The starting design is a nanobody, a single antibody domain, set against the protein component of ribonuclease P from Cellvibrionales. Neither this design nor any variant has been made or assayed, and every structure and binding effect described is computed.

Target sequence: MSNYNFGRKNRLLNSHSFQRVFDNTKFKVSNSCFLLLANQNQLNHPRLGMIVAKKSIRFSVNRNRLKRVIRSSFRVNQQNLSSLDIIFLVRKGMNKLSFREQTELVTKGLDQLHKKLQNIS

Starting nanobody: QVQLAESGGGLVQPGGSLRLSCSASGGIFRFLSVGWYRQAPGKQRELVASIDFLEGNETNYADSVKGRFTISRDNVEKRVYLEMNNLKPEDTAVYYCNAKNPVRSYWGQGTQVTVSS

Predicted complex (target, then binder):
């Protein structure tokens, strides 16, 4: 079976965990479609929090679909995201992309975050 | 934690101008959306103007102040400004700075603006 599970342990579950990333951001990836903020944690696995506001993505069906895209890309790339707590904030530019383009860009963003983690040594 | 301090309030004649300033200390200011709210006696606190952190140049204004008030921010100096022009007696209120992200909200102590002859 795959090691790409995404369960409760892989989620930022409370405001304190989100606030720690906001306050202590070590890695940032930004463009017109999203903002990724990350800090290292002391766990042996990564965690993800998503912020997909109605003002950014108007309709809930589109927000939920995008959340599934983000979770899927995170799940598949977990080994490259190792000990990061990550906040994925969606921006209005994401609306301009097709589903395939959204998937590609999300995956590229997580890869950029992985490269930044590798460069700290 | 973020702490906010407002300044620039005072007494001004109708048609006059004031500039409110909100300074922030602590925390990471650039990841906060900032707004000005006001509360007149006997009324509920209402949004006057806001500027978003995620969509950095996006502003929003109450209809009653459009064209007269301008919000701006300086992330380096950790300040937000409200330029208030052509002031009217109905603008009289305590003005509050608010800074927030999706999980936390912070308020200043307020600064009084009085527009009177």
């Amino acid at each position: 079976m795959s090691n790409y599970n995404f369960g409760r342990k892989n989620r930022l579950l409370n405001s304190h965990s989100f606030q720690r990333v906001f306050d202590n951001t070590k890695f940032k990836v930004s463009n017109s479609c999203f903002l990724l903020l990350a800090n290292q944690n002391q766990l042996n696995h990564p965690r993800l929090g998503m912020i997909v506001a109605k003002k950014s993505i108007r309709f809930s069906v589109n927000r939920n679909r995008l959340k599934r895209v983000i979770r899927s890309s995170f799940r598949v790339n977990q080994q490259n995201l190792s000990s990061l707590d990550i906040i994925f904030l969606v921006r209005k530019g994401m609306n301009k992309l097709s589903f395939r383009e959204q998937t590609e860009l999300v995956t590229k963003g997580l890869d950029q975050l992985h490269k930044k983690l590798q460069n700290i040594s | 934690q973020v702490q906010l301090a407002e300044s620039g309030g005072g007494l001004v004649q109708p048609g006059g101008s004031l500039r409110l300033s909100c300074s922030a200390s602590g925390g990471i200011f650039r990841f906060l959306s900032v707004g000005w709210y006001r509360q007149a006696p006997g009324k509920q606190r209402e949004l006057v103007a806001s500027i978003d952190f995620l969509e950095g140049n996006e502003t929003n204004y109450a209809d009653s102040v459009k064209g007269r008030f301008t919000i701006s921010r300086d992330n380096v100096e950790k300040r937000v400004y409200l330029e208030m022009n052509n002031l009217k007696p109905e603008d009289t209120a305590v003005y509050y700075c608010n800074a927030k992200n999706p999980v936390r909200s912070y308020w200043g102590q307020g600064t009084q603006v009085t527009v009177s002859s």

Residues are numbered sequentially along each chain, without an antibody numbering scheme. All three binding loops of the nanobody meet the target. In CDR1, Ile28 rests against target Asp23, Phe31 lies on Thr25 and Leu37, and Arg30 stands near the similarly charged Lys28. In CDR2, Asp52 and Glu58 form salt bridges with target Lys55 and Lys92, while Leu54 and Glu55 lie along the stretch from Leu89 to Lys92. CDR3, from Asn101 to Arg104, covers the target helix bearing Ser15, Phe18, Gln19 and Phe22.

Each step makes a change in the nanobody and compares the result with the parent sequence, the best design up to that point.

The first change is Glu55Tyr, and the computed verdict is a large loss. In the parent sequence, this CDR2 glutamate lies against target Arg91 and Lys92 and forms a hydrogen bond with the Lys92 backbone. The tyrosine variant cannot be placed reliably on the target, so its contacts are unknown. A bulky, neutral ring is probably a poor substitute for a flexible acid beside two basic residues.

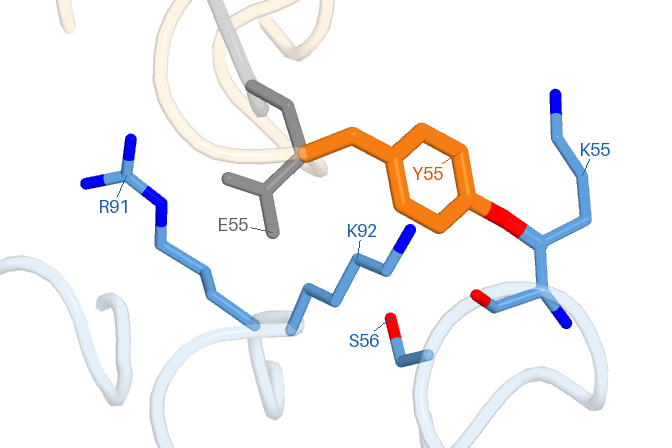
Glu55Tyr near target Lys55, Ser56, Arg91 and Lys92, with the old side chain in gray, the new one in orange and target residues in blue. In every panel, a dashed line is a polar contact in that particular model; some don't hold up in repeat predictions, and the text doesn't count them.

Taken alone, Leu54Trp is predicted to bind less tightly than the parent sequence. The leucine, in CDR2, sits against target Leu35, Leu89 and Arg91 and hydrogen-bonds to Arg91 through the backbone. Tryptophan keeps that bond and both leucine contacts, and reaches Phe22 and Leu37 while giving up the packing against Arg91. Nearby, binder Phe53 settles onto Leu35 and binder Glu55 gains a hydrogen bond to Ser56. These added contacts do not explain the loss, though the large indole may fit the hydrophobic patch less comfortably than leucine.

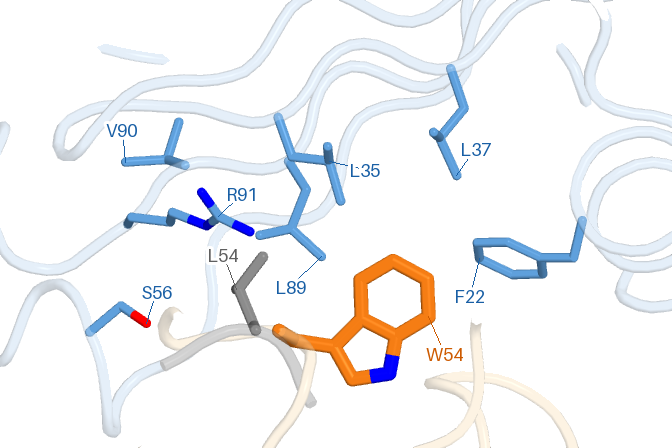
Leu54Trp among target Phe22, Leu35, Leu37, Leu89 and Arg91.

Upon Asp52Glu, the complex is expected to form far less readily. The CDR2 aspartate makes a salt bridge with target Lys55, whereas the glutamate variant finds no dependable binding position. Both side chains carry the same charge, so the likely difficulty is the extra methylene group, which moves the carboxylate and needs more room.

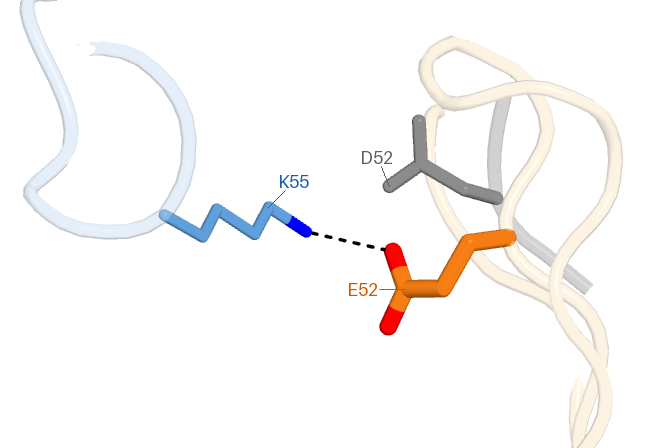
Asp52Glu beside target Lys55.

With Phe31Met present, the nanobody's predicted hold on the target loosens greatly. The CDR1 phenylalanine covers target Thr25 and Leu37, and with methionine the arrangement of the complex becomes uncertain. Methionine is also hydrophobic, which suggests that this site depends on the flat, rigid face of a ring.

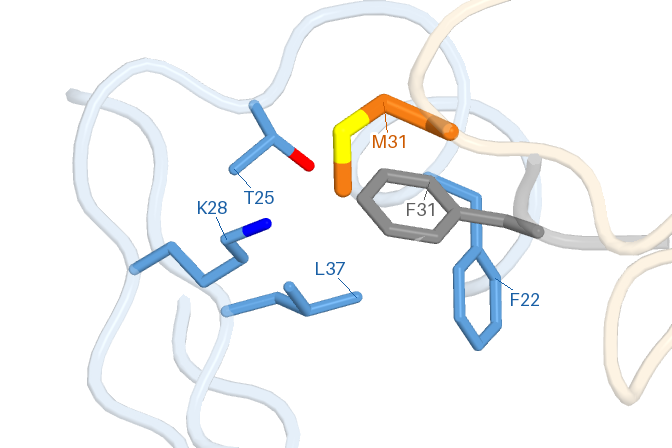
Phe31Met with target Phe22, Thr25, Lys28 and Leu37.

The modelled interaction of the Ser33Asp variant gains strength over the parent sequence. Serine at this CDR1 position has no lasting contact with the target. Aspartate forms a salt bridge with target Lys55, already the partner of binder Asp52, and binder Glu55 picks up a hydrogen bond to Ser56. The gain plausibly comes from turning an idle side chain into a second counter-charge for the lysine. Asp33 joins the parent sequence.

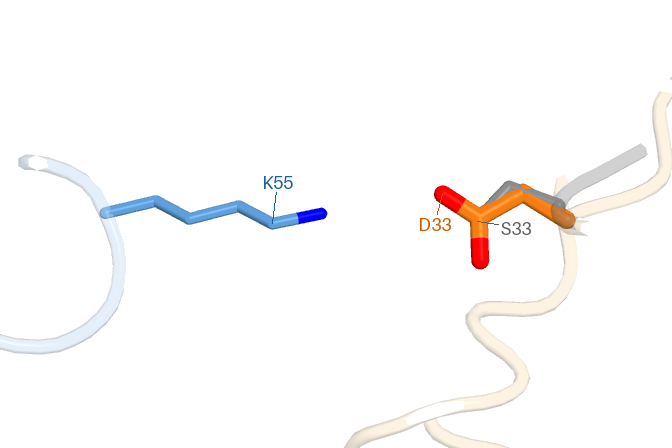
Ser33Asp beside target Lys55.

Applied to this new parent sequence, Leu54Trp strongly disfavors binding in the prediction. Leucine again lies against target Leu35, Leu89 and Arg91, but this time the tryptophan variant yields no trustworthy complex. The change loses ground with or without Asp33, consistent with a site better matched to the smaller side chain. The contacts do not show why the penalty is heavier here.

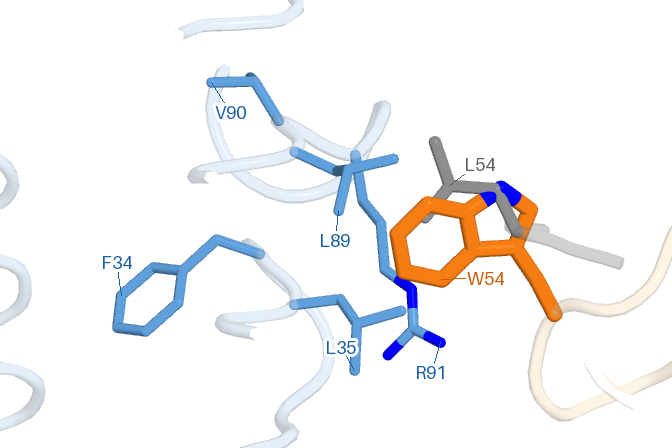
Leu54Trp, laid onto the earlier design's pose, near target Phe34, Leu35, Leu89, Val90 and Arg91.

For Asp33Glu, the predicted verdict is a heavy loss. The aspartate pairs with target Lys55, and lengthening it leaves the nanobody without a well-defined position on the target. As at binder position 52, keeping the negative charge is insufficient, and the shorter acid appears to fit the space around this lysine better.

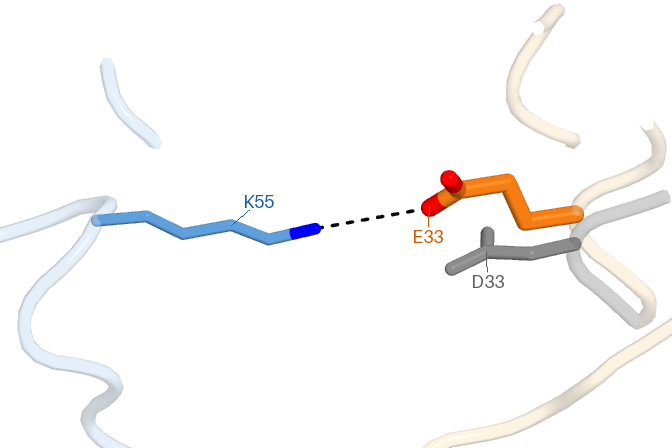
Asp33Glu next to target Lys55.

On its own, Arg104Pro is expected to bind much less tightly than the parent sequence. The CDR3 arginine leans on target Gln19, and the proline variant gives no credible structure from which to read contacts. Proline removes the long side chain and also restricts the backbone, so it may disturb the neighboring residues that cover the target helix.

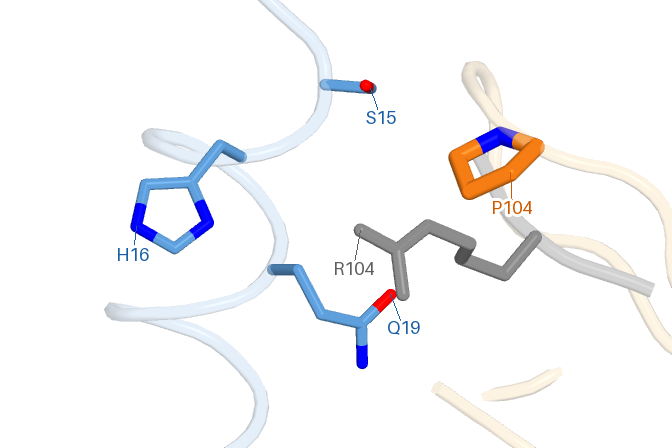
Arg104Pro near target Ser15, His16 and Gln19.

With Arg104Lys, the modelled complex forms less readily. Lysine keeps the positive charge but only grazes target Gln19, and binder Val103 loses its own contact with that glutamine. Together with the proline result, this suggests that arginine contributes through its shape, perhaps by laying its broad guanidinium group against Gln19.

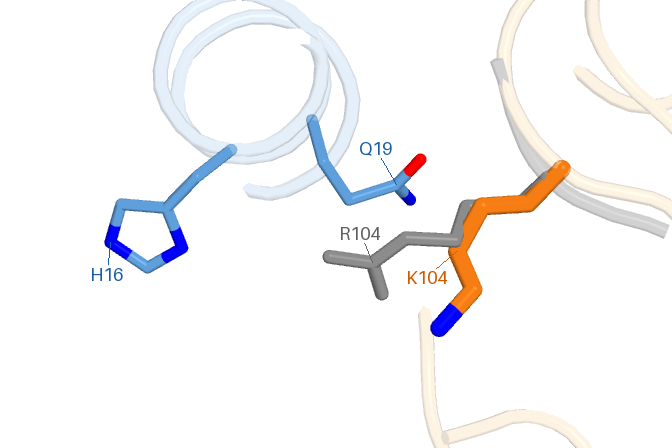
Arg104Lys near target His16 and Gln19.

Once Phe53His is introduced, the nanobody's grip is predicted to loosen sharply. The CDR2 phenylalanine makes only glancing contact with target Leu35, Leu89 and Arg91, yet the histidine variant cannot be positioned with any certainty. Such light contacts hardly account for so large an effect. A smaller, more polar ring may be ill suited to the nearby leucines, or the phenylalanine may help shape its own loop.

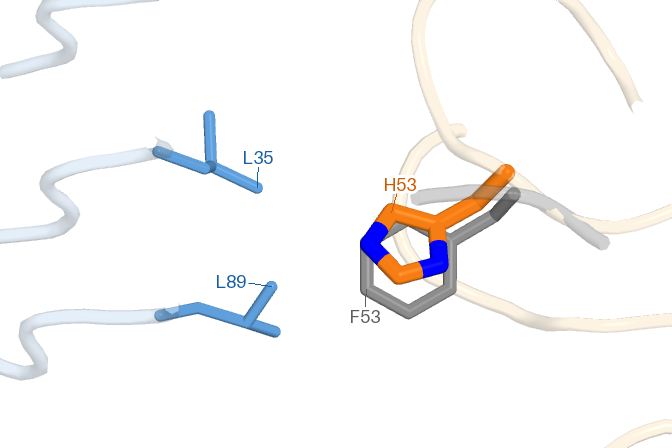
Phe53His with target Leu35 and Leu89.

The computed interaction of the Val34Leu variant keeps about the strength of the parent sequence. Neither side chain at this CDR1 position engages the target steadily. Elsewhere, the salt bridge from binder Asp52 to Lys55 and the hydrogen bond from binder Glu55 to Ser56 drop out with no evident cost, so the parent sequence may not depend heavily on either. Val34 is retained.

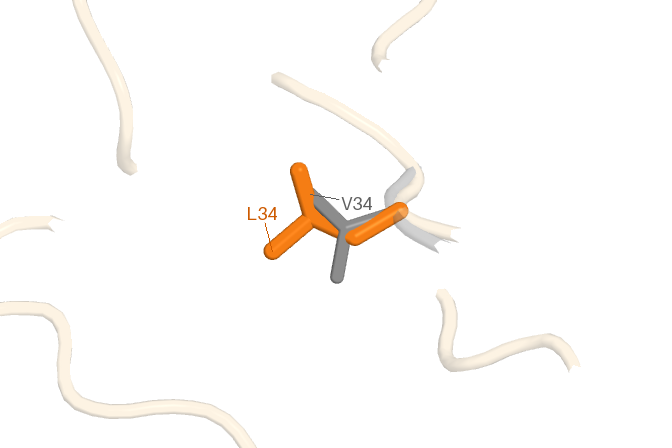
Val34Leu, with no target residue close enough to be drawn.

In the parent sequence, Tyr106Thr is predicted to be roughly neutral for binding. The CDR3 tyrosine just brushes target Gln19, and threonine makes no persistent contact at all. Removing a ring that contributes so little surface apparently costs little. With no improvement to carry forward, Tyr106 stays.

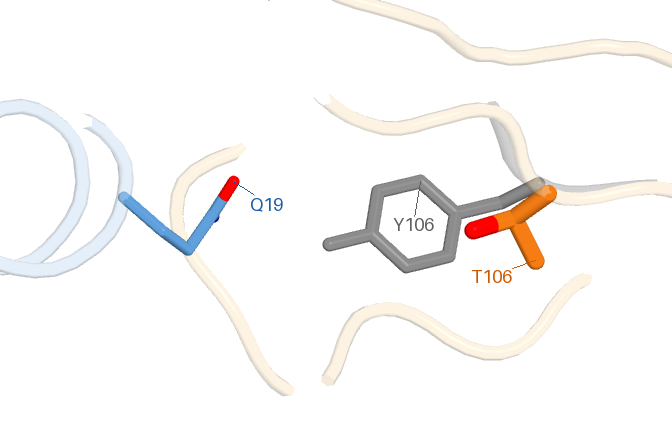
Tyr106Thr near target Gln19.

Ile28Asn receives a computed verdict of gain. The CDR1 isoleucine rests against target Asp23, setting a hydrocarbon beside a charged residue. Asparagine keeps that contact and adds a hydrogen bond to the backbone of Phe22. Its amide probably suits this polar spot at the end of the helix better, since it can satisfy a backbone group as isoleucine's side chain cannot. Asn28 is carried forward with Asp33.

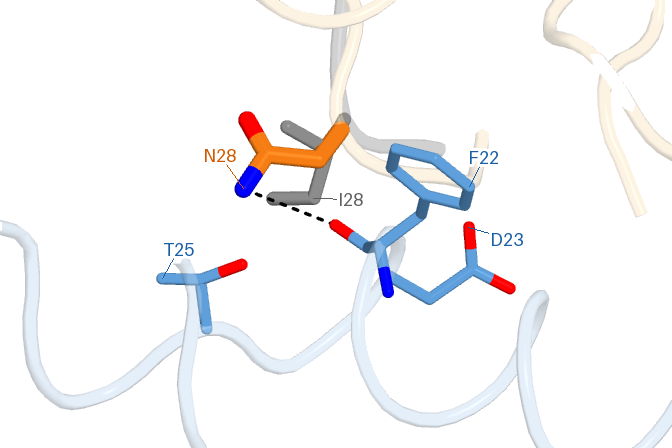
Ile28Asn with target Phe22, Asp23 and Thr25.

Made alone in this updated parent sequence, Asp33Glu is predicted to bind far less tightly. Aspartate still bridges to target Lys55, and the glutamate variant again has no reliable placement. The hydrogen bond from Asn28 does not compensate, which strengthens the inference that side-chain length matters at position 33.

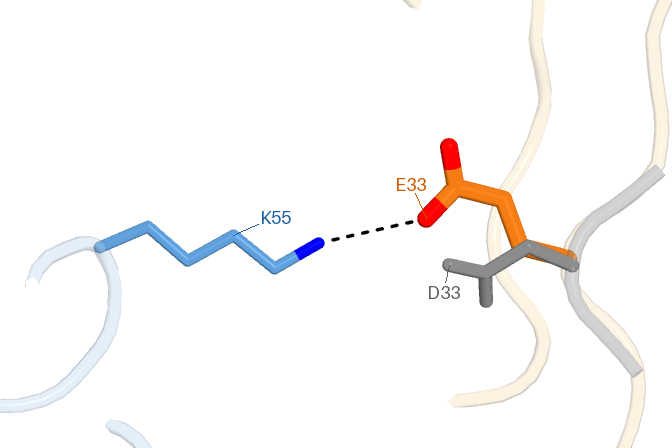
Asp33Glu and target Lys55.

After Val103Thr, the complex is predicted to form less readily. The CDR3 valine nestles among target Ser15, Phe18, Gln19 and Phe22, while threonine keeps only Ser15 and Phe18. The two side chains are almost the same shape, with a hydroxyl replacing a methyl. The loss therefore points to polarity, as a hydroxyl is costly to bury beside phenylalanine rings without a hydrogen-bond partner.

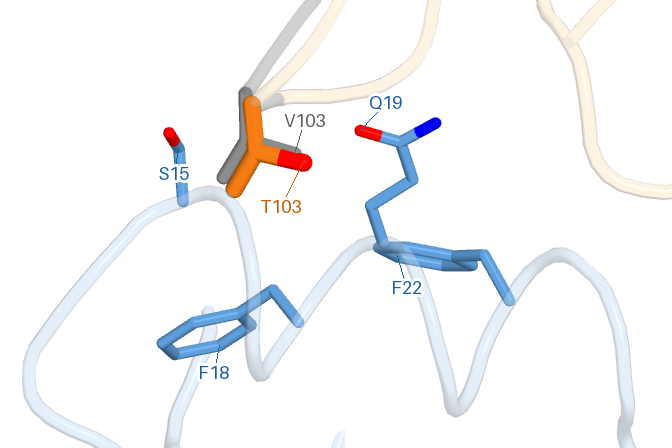
Val103Thr against target Ser15, Phe18, Gln19 and Phe22.

Given Pro102Leu, the expected hold on the target becomes much looser. The CDR3 proline contacts both target Phe22 and Ile51. Leucine keeps Ile51 but loses Phe22, and the hydrogen bond from binder Asn28 to the Phe22 backbone disappears too. Proline's compact ring probably both fits against the aromatic side chain and steadies the loop, so that replacing it is felt as far away as CDR1.

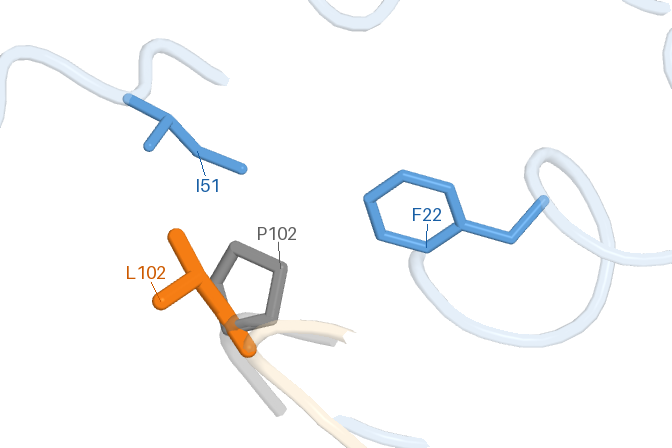
Pro102Leu with target Phe22 and Ile51.

The predicted interaction of the Arg30Glu variant is stronger than that of the parent sequence. This CDR1 arginine, close to target Lys28 in the starting design, has no stable contact in the parent sequence. Glutamate forms a salt bridge with that lysine. Reversing the charge likely helps both by adding an attraction and by removing a positive group from a positive neighborhood. Glu30 enters the parent sequence.

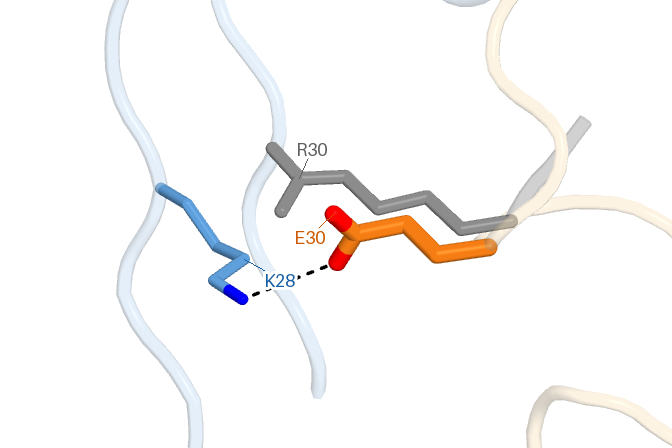
Arg30Glu beside target Lys28.

Applied to that sequence, Phe31Tyr leaves computed binding about unchanged. Phenylalanine here touches target Thr25, Lys28 and Leu37. Tyrosine keeps Thr25 and Leu37 but loses Lys28, and the salt bridge from binder Glu30 to Lys28 is also lost, so the contacts do not fully explain the even outcome. Set beside the methionine result, it suggests that the aromatic ring is the important feature. Phe31 is kept.

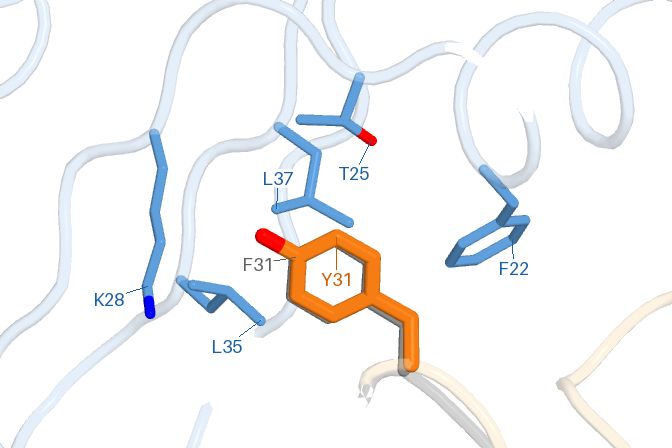
Phe31Tyr among target Phe22, Thr25, Lys28, Leu35 and Leu37.

The best design overall is Ile28Asn+Arg30Glu+Ser33Asp, with all three changes in CDR1. It is predicted to bind far better than the starting nanobody, and its interface is modelled with confidence.

Final nanobody: QVQLAESGGGLVQPGGSLRLSCSASGGNFEFLDVGWYRQAPGKQRELVASIDFLEGNETNYADSVKGRFTISRDNVEKRVYLEMNNLKPEDTAVYYCNAKNPVRSYWGQGTQVTVSS

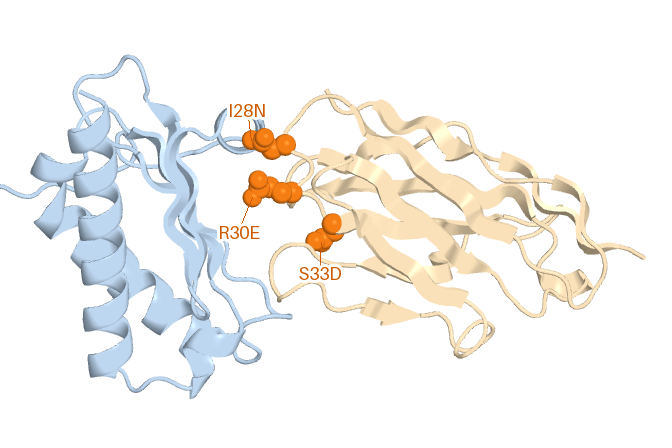
The whole final complex, with the target in pale blue, the nanobody in pale orange and the side chains that differ from the start as orange spheres.

Against this target, the predictions favor a closely fitted hydrophobic center bordered by acids that meet its lysines. In the center, binder Pro102 and Val103 cover target Phe18, Phe22 and Ile51, binder Phe53 and Leu54 cover Leu35 and Leu89, and an aromatic ring at position 31, phenylalanine or tyrosine, covers Thr25 and Leu37. Around it, target Lys55 is best served by aspartates at binder positions 33 and 52, Lys28 by glutamate at 30, and the Arg91 and Lys92 region by glutamate at 55. Binder Glu58 also bridges to Lys92 and Asn101 hydrogen-bonds to Gln19, though neither is varied here. Asparagine at 28 suits the backbone of target Phe22, and arginine at 104 suits Gln19. Positions 34 and 106 each tolerate the one change tried, although Tyr106 hydrogen-bonds to Gln19 in the final model.

The predictions disfavor lengthening either aspartate, adding bulk at 54, 55 or 102, adding polarity at 53 or 103, giving up the ring at 31, and replacing Arg104 with lysine or proline. The predicted gains all come from side chains that are idle or chemically mismatched, once they are given a group that complements the neighboring charge or backbone of the target.